# Exploring a nanobody interface with a DUF4296 protein

A tryptophan stood out among the leucines, isoleucines and glutamates of a helical surface on the target, a DUF4296 domain-containing protein. A nanobody modeled against that surface was changed one residue at a time, each variant being built on the best design so far, called the parent. All structures and binding outcomes here are computed predictions, not measurements.

Target sequence: MVQRLAVLGLAVLIIAGCKKQEQTKFTPPPDGKVTKELADKYIKAAKALELAIVRHQTYIRDFMRRFKIDSLSQLQDTAFIREHPEVMDAWQRLQRRWKEAEQDAYRRAGLTEDAFNWIGMALTDTINADIREYVQKALTAE

Starting nanobody: QVQLQESGGGLVQAGGSLRLSCAASGNLFSLLLMGWYRQAPGKEREFVAAIKLFGSPFYADSVKGRFTISRDNAKNTVYLQMNSLKPEDTAVYYCASLPVGYWGQGTQVTVSS

Modelled complex:
Amino acid sequence: MVQRLAVLGLAVLIIAGCKKQEQTKFTPPPDGKVTKELADKYIKAAKALELAIVRHQTYIRDFMRRFKIDSLSQLQDTAFIREHPEVMDAWQRLQRRWKEAEQDAYRRAGLTEDAFNWIGMALTDTINADIREYVQKALTAE
Amino acid sequence: QVQLQESGGGLVQAGGSLRLSCAASGNLFSLLLMGWYRQAPGKEREFVAAIKLFGSPFYADSVKGRFTISRDNAKNTVYLQMNSLKPEDTAVYYCASLPVGYWGQGTQVTVSS
Repeated sequence: MVQRLAVLGLAVLIIAGCKKQEQTKFTPPPDGKVTKELADKYIKAAKALELAIVRHQTYIRDFMRRFKIDSLSQLQDTAFIREHPEVMDAWQRLQRRWKEAEQDAYRRAGLTEDAFNWIGMALTDTINADIREYVQKALTAE
Repeated sequence: QVQLQESGGGLVQAGGSLRLSCAASGNLFSLLLMGWYRQAPGKEREFVAAIKLFGSPFYADSVKGRFTISRDNAKNTVYLQMNSLKPEDTAVYYCASLPVGYWGQGTQVTVSS
């Protein structure tokens, strides 16, 4: 019974004016309800993101092996960074690759990033309990 | 299944700092987006901060510049460093994970004047 919809994305919607891009915009439904159409797009994006995560983990493992990194926390070590600019360049390229894959997952599902985030948060509201169950079954089925 | 356990709440004077932790169990996909919400008595739960699995944090306007969210994917743990705390930050803070949608049980933060 948690939740009331602070998730209605109040924080996200409060900054909605800052997101008013003319090409890609998302206006949350005023009643806070996640429709089946939105839920299906969310599922499609989430499944694409799952595949992207698996591939990105492979890239991170290869990166760590190539540069002999035991923990990604080493990338926060100022002395290490200063001595190894080539490692930071490679890490930045991985970060850009992930960002591109993430955005591609949203776009191919017919969502913006803001819409994906809003739907996820809205699904935690009790008003969306039935559609949340539908989404959860789709994302946890194996 | 995801399990989320918050810790680090407590009583602190205005201007002080606290660091919240959320230890998670689950696969990386079920923990793709982790974040913090808060709920003060008699008020609706509101978004505080969130961070994606590969490092894109975002914040509510009311906490920008004062709070920092971070995550340690090796430990499946998300942190909220709260600085310059104000009495209006007093609330129960809940950890959440997406895209599936799980919540922790909450940890109380009380900021006294």

In the starting model, the binder's first two binding loops, CDR1 and CDR2, gathered around target I53, with CDR2 also reaching the tryptophan, W98. The third loop, CDR3, lay against target Y42, G120, Q136 and L139.

## 1. L32R

Against the parent, L32R was predicted to leave the nanobody a far poorer binder. This CDR1 leucine had rested on target L49 and I53, and the arginine variant could not be placed reliably. A long, charged side chain probably suited those hydrocarbon neighbors badly.

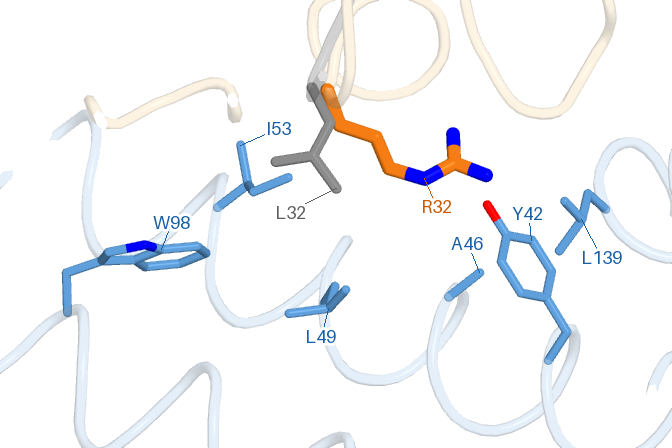
L32R, with the old side chain in gray, the new one in orange and target residues including L49, I53 and W98 in blue. Dashes in these pictures mark polar contacts in a single prediction; the text counts only contacts that most of the models share.

## 2. L32V

With L32V in place, the binder underperformed the parent in the prediction. Valine kept the position hydrophobic, yet no dependable binding arrangement emerged. Being a carbon shorter than leucine, it may have fallen short of target L49 and I53.

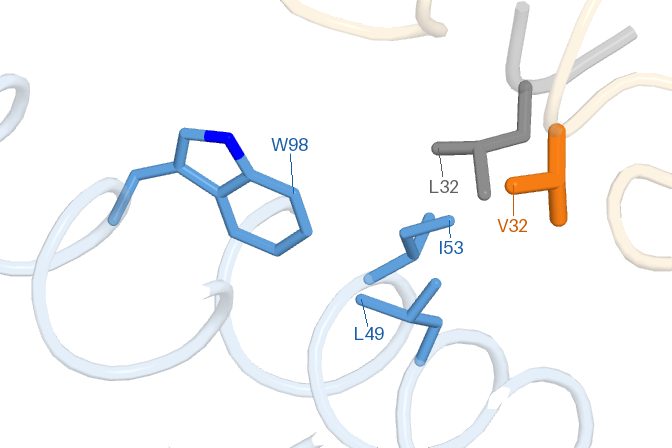
L32V beside target L49, I53 and W98.

## 3. F29R

As a result of F29R, predicted affinity was lost. The CDR1 phenylalanine had lain across target A46, E50 and L139. Arginine could in principle pair with the glutamate, but the modeled complex was too uncertain to support such a contact.

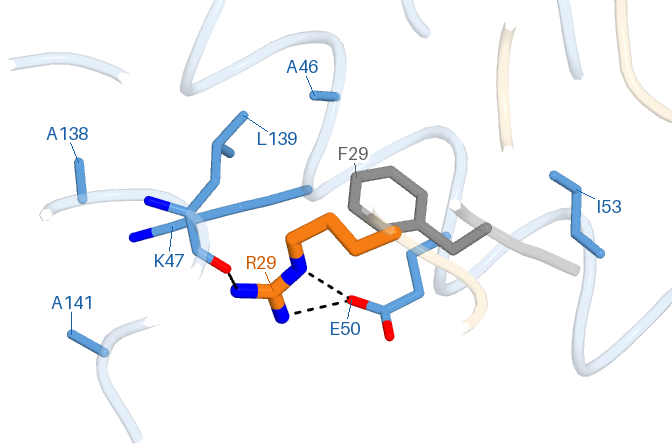
F29R with target residues including A46, K47, E50 and L139.

## 4. F54I

F54I against the parent: the predicted advantage went to the parent. In CDR2, the phenylalanine had met target I53, H56, I60 and W98, whereas the variant had no trustworthy placement. A branched aliphatic group probably could not stand in for a flat ring among these partly aromatic neighbors.

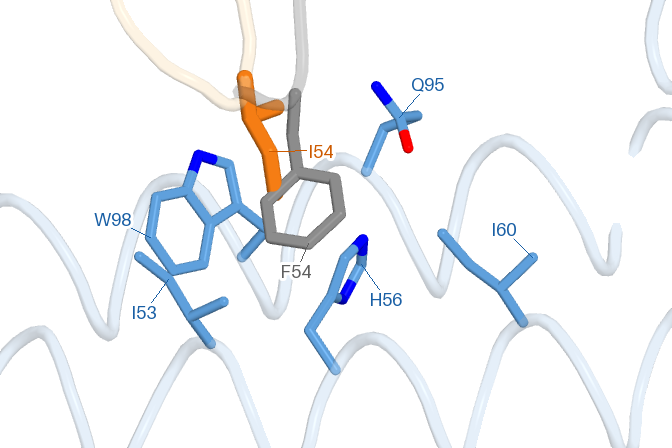
F54I with target I53, H56, I60, Q95 and W98.

## 5. F54V

F54V was predicted to make a poorer binder than the parent. The model again could not settle how the nanobody sat. Together with the isoleucine result, this suggested that the patch around target W98 needed the ring's size or shape as well as its hydrophobicity.

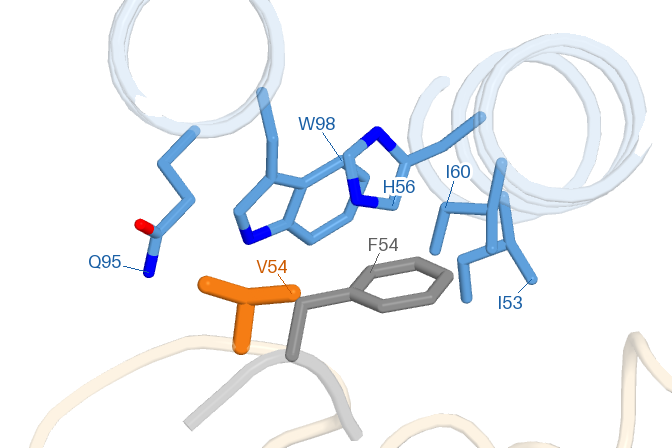
F54V with target I53, H56, I60, Q95 and W98.

## 6. F29N

Carrying F29N, the binder fell behind the parent in modeled binding. Its position on the target became uncertain, so no new contacts could be read. A polar amide may have been a poor substitute for the ring beside target A46 and L139, at least in this parent.

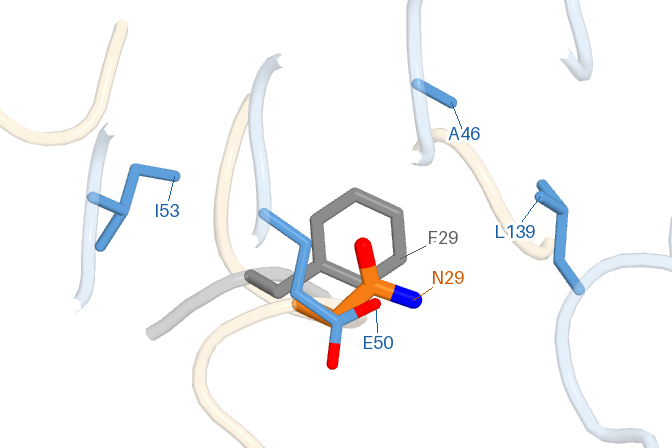
F29N near target A46, E50, I53 and L139.

## 7. L98R

L98R cost the binder predicted affinity. This CDR3 leucine had covered target G120, where the lack of a side chain exposes the helix backbone. The variant gave no reliable complex, perhaps because a charge is costly to bury against such a surface.

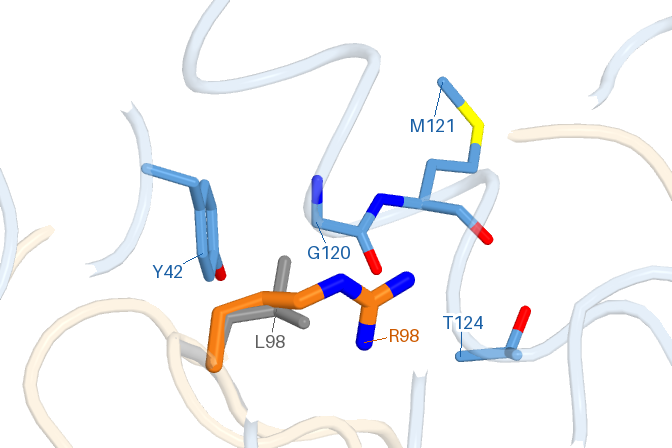
L98R with target Y42, G120, M121 and T124.

## 8. L28E

Between L28E and the parent, predicted binding was roughly a tie. The CDR1 leucine had leaned on target I53 and Q57, which glutamate only grazed. The nanobody shifted and its F29 picked up target I53, possibly offsetting the loss. The starting design remained the parent.

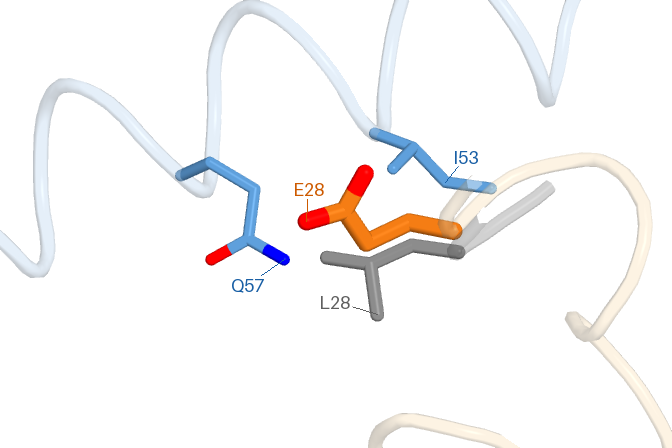
L28E beside target I53 and Q57.

## 9. G101V

Compared with the parent, G101V was predicted to yield a far better binder. The CDR3 glycine had merely brushed target Q136, while valine settled against L123, T124 and R132. Covering that surface with a compact hydrophobic group probably outweighed the losses elsewhere: binder L32 left target I53, and binder V100 lost its backbone hydrogen bond to target Q136. This variant became the parent.

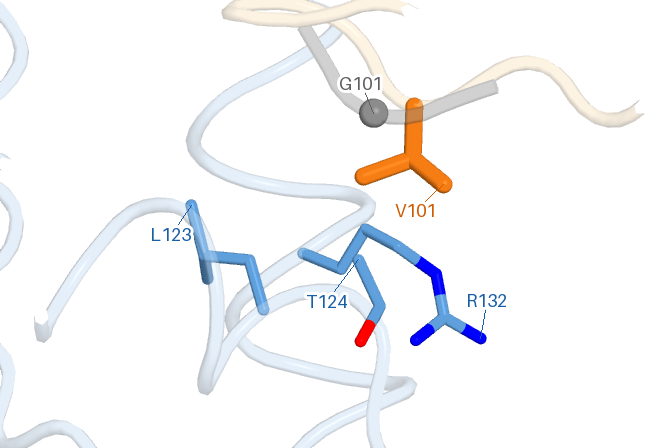
G101V with target L123, T124 and R132.

## 10. V100A

With V100A, the binder was expected to underperform its new parent. Valine at this CDR3 position had touched target Q136, L139 and T140. Alanine kept Q136 and L139 but no longer reached T140, so the trimmed side chain probably covered too little surface.

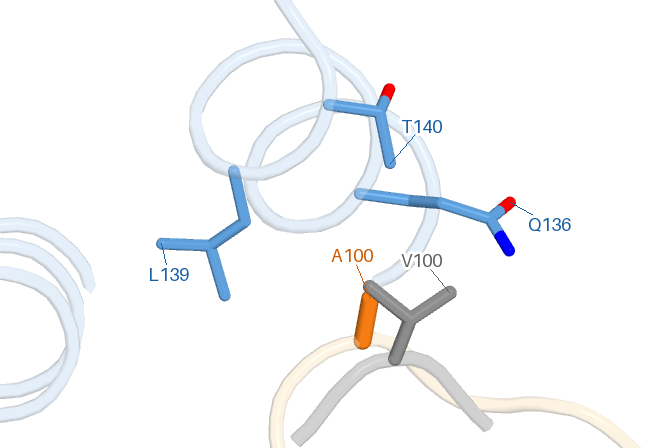
V100A with target Q136, L139 and T140.

## 11. L28I

Predicted affinity was neither clearly gained nor lost through L28I. Isoleucine, an isomer of leucine, lay on the same target residues, I53 and Q57, while binder F29 traded target A46 for V54. Binder position 28 thus appeared tolerant, and the replacement was not carried forward.

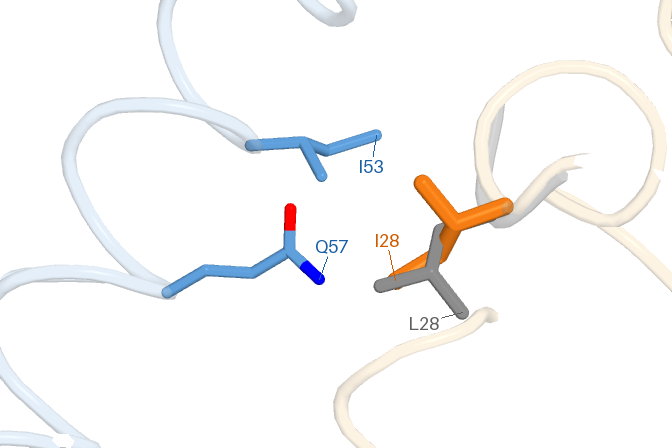
L28I beside target I53 and Q57.

## 12. F29S

F29S versus the parent came out about even in computed binding. In this parent the ring touched target A46 and E50, whereas serine touched E50 and I53. Binder L28 lost target I53, and the binder's framework residue Y37 gained a hydrogen bond to target T124.

The ring was therefore dispensable here. Serine's small size may have helped, or G101V may have made the interface more forgiving than when arginine and asparagine were tried. The parent kept F29.

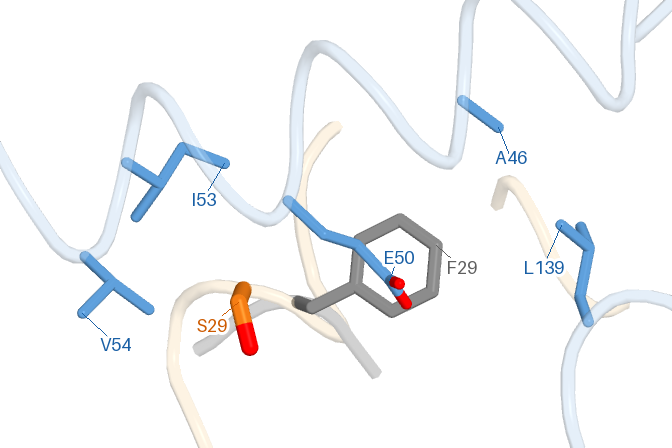
F29S with target A46, E50, I53, V54 and L139.

## 13. G55T

Relative to the parent, G55T was predicted to produce a much poorer binder. Neither residue at this CDR2 position made a consistent contact with the target, so contacts did not explain the result. Glycine can adopt backbone angles that threonine resists, and the loop next to binder F54 may have needed them.

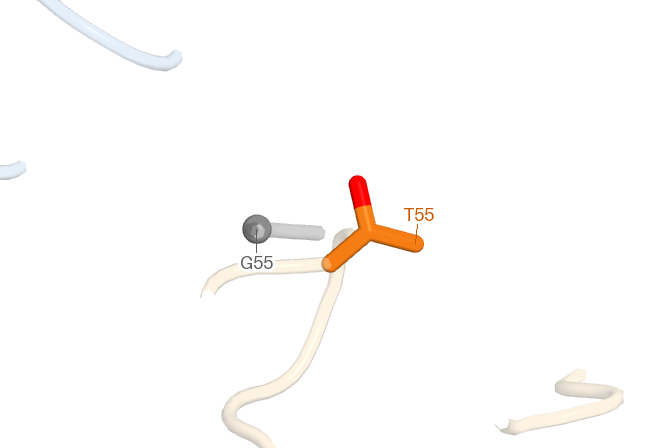
G55T, with no target residue near enough to be drawn.

## 14. P99G

With P99G in place, the binder outperformed the parent in the prediction. The CDR3 proline had sat against target Y42, A46 and L139, while glycine instead formed a backbone-to-backbone hydrogen bond with target G120. Proline lacks an amide hydrogen and restricts the chain, so removing it plausibly allowed that bond.

CDR1 contacts changed too and may have contributed. Binder L28 exchanged target Q57 for E50, binder F29 gained target K47, and binder L32 gained target A46. The parent now carried G101V+P99G.

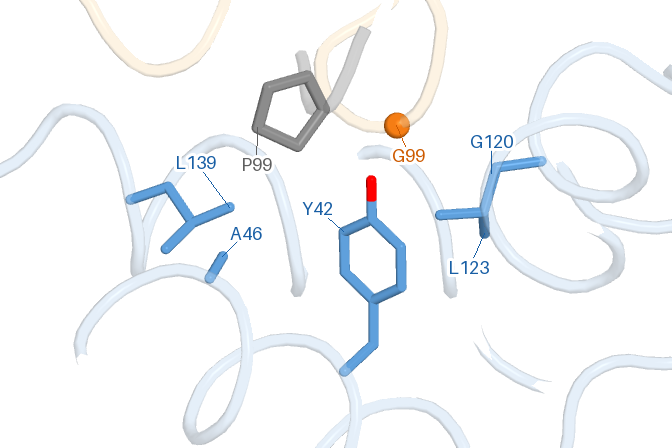
P99G with target Y42, A46, G120, L123 and L139.

## 15. L33P

As a result of L33P, a great deal of predicted affinity was lost. This CDR1 leucine had contacted target G120, and the proline variant could not be positioned with confidence. Besides removing the leucine, proline may have distorted the backbone where the loop joins the framework.

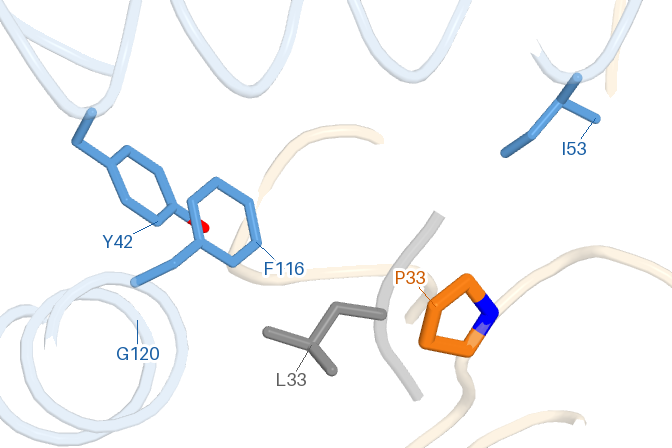
L33P with target Y42, I53, F116 and G120.

## 16. L98V

L98V against the parent: a large predicted advantage to the parent. Leucine now spanned target G120 and M121, but valine reached only G120. Binder Y37 lost its hydrogen bond to the target M121 backbone, and binder L32 and K52 lost target A46 and F116, respectively. Binder V100 regained its backbone hydrogen bond to target Q136, which was apparently too little compensation.

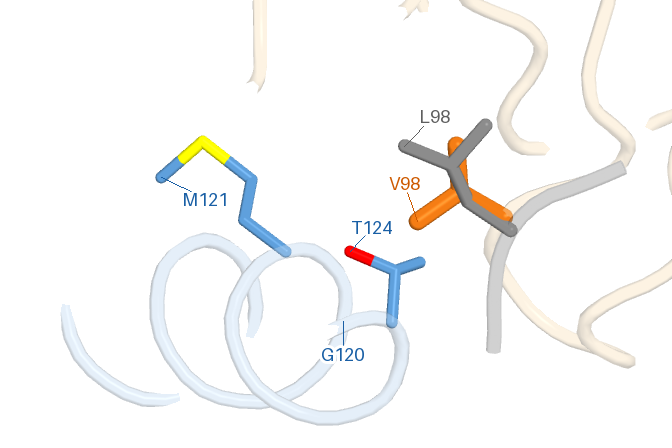
L98V with target G120, M121 and T124.

## 17. L53F

L53F was predicted to make a better binder than the parent. The CDR2 leucine had touched only target I53, and phenylalanine kept that contact while extending to Q57. The broader ring probably covered more of the helix.

Elsewhere, binder K52 gained packing against target E113 and lost it against F116, binder F58 met target M121, and binder Y37 lost its hydrogen bond to that methionine's backbone. The replacement was carried forward.

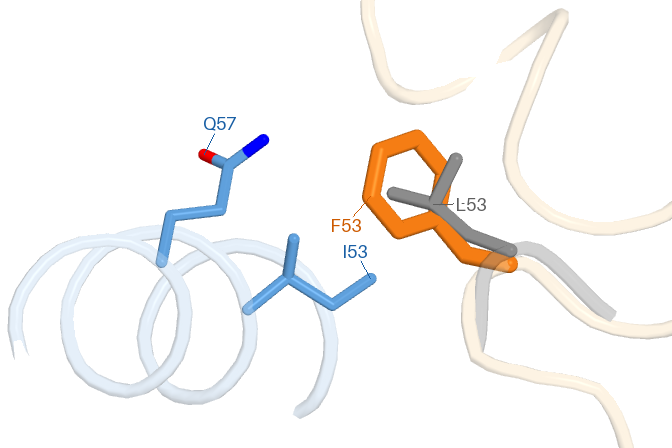
L53F beside target I53 and Q57.

## 18. L98W

With L98W, the binder fell far short of the parent in modeled binding. Tryptophan kept leucine's contacts with target G120 and M121 and added T124. However, binder G99 lost its backbone hydrogen bond with target G120, and binder K52 lost its packing against target E113. The bulky ring may have propped CDR3 away from the helix.

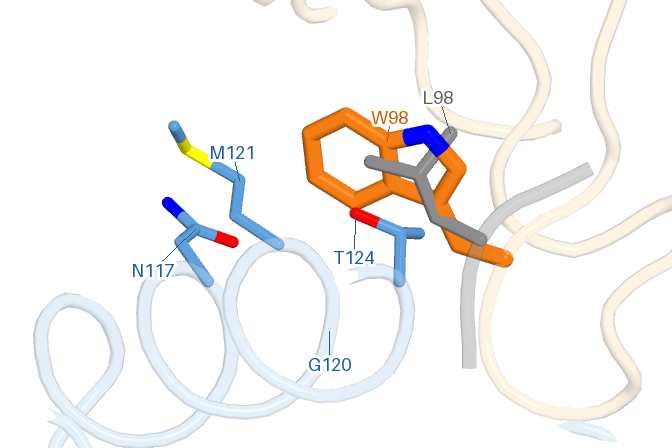
L98W with target N117, G120, M121 and T124.

## What this target wants from a binder

The best design was G101V+P99G+L53F, which had a confidently modeled interface and was predicted to bind far better than the starting nanobody.

Final sequence: QVQLQESGGGLVQAGGSLRLSCAASGNLFSLLLMGWYRQAPGKEREFVAAIKFFGSPFYADSVKGRFTISRDNAKNTVYLQMNSLKPEDTAVYYCASLGVVYWGQGTQVTVSS

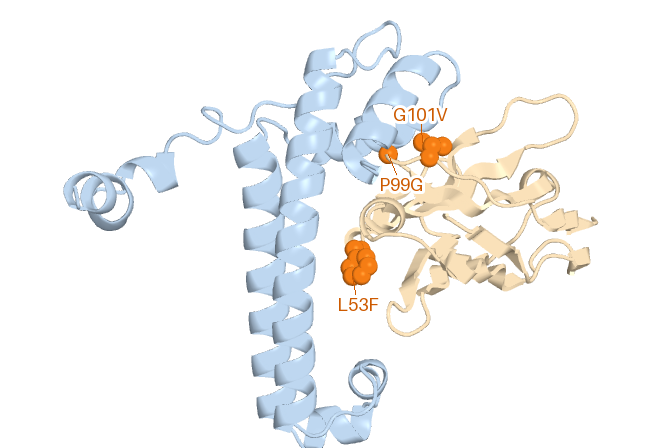
The final complex, with the target in pale blue, the binder in pale orange and side chains that differ from the start as orange spheres.

In CDR3, the predictions favored a close fit along the target helix bearing G120. That meant leucine at binder position 98, glycine at 99 for a backbone hydrogen bond, valine at 100 against target Q136 and L139, and valine at 101 against target L123, T124 and R132.

In CDR2, they favored aromatic rings at binder positions 53 and 54, covering the target surface from I53 to I60 and across to W98. Binder K52 formed salt bridges with target E102 and E113, although no replacement tested their value. In CDR1, leucine was preferred at 32 and 33. Position 28 tolerated glutamate or isoleucine, and 29 accepted serine in a parent carrying G101V.

The predictions argued against arginine at binder positions 29, 32 and 98, asparagine at 29, smaller side chains at 32, 54, 98 and 100, and tryptophan at 98. They also strongly disfavored proline at 33 and threonine in place of glycine at 55, both of which limit the shapes a backbone can take.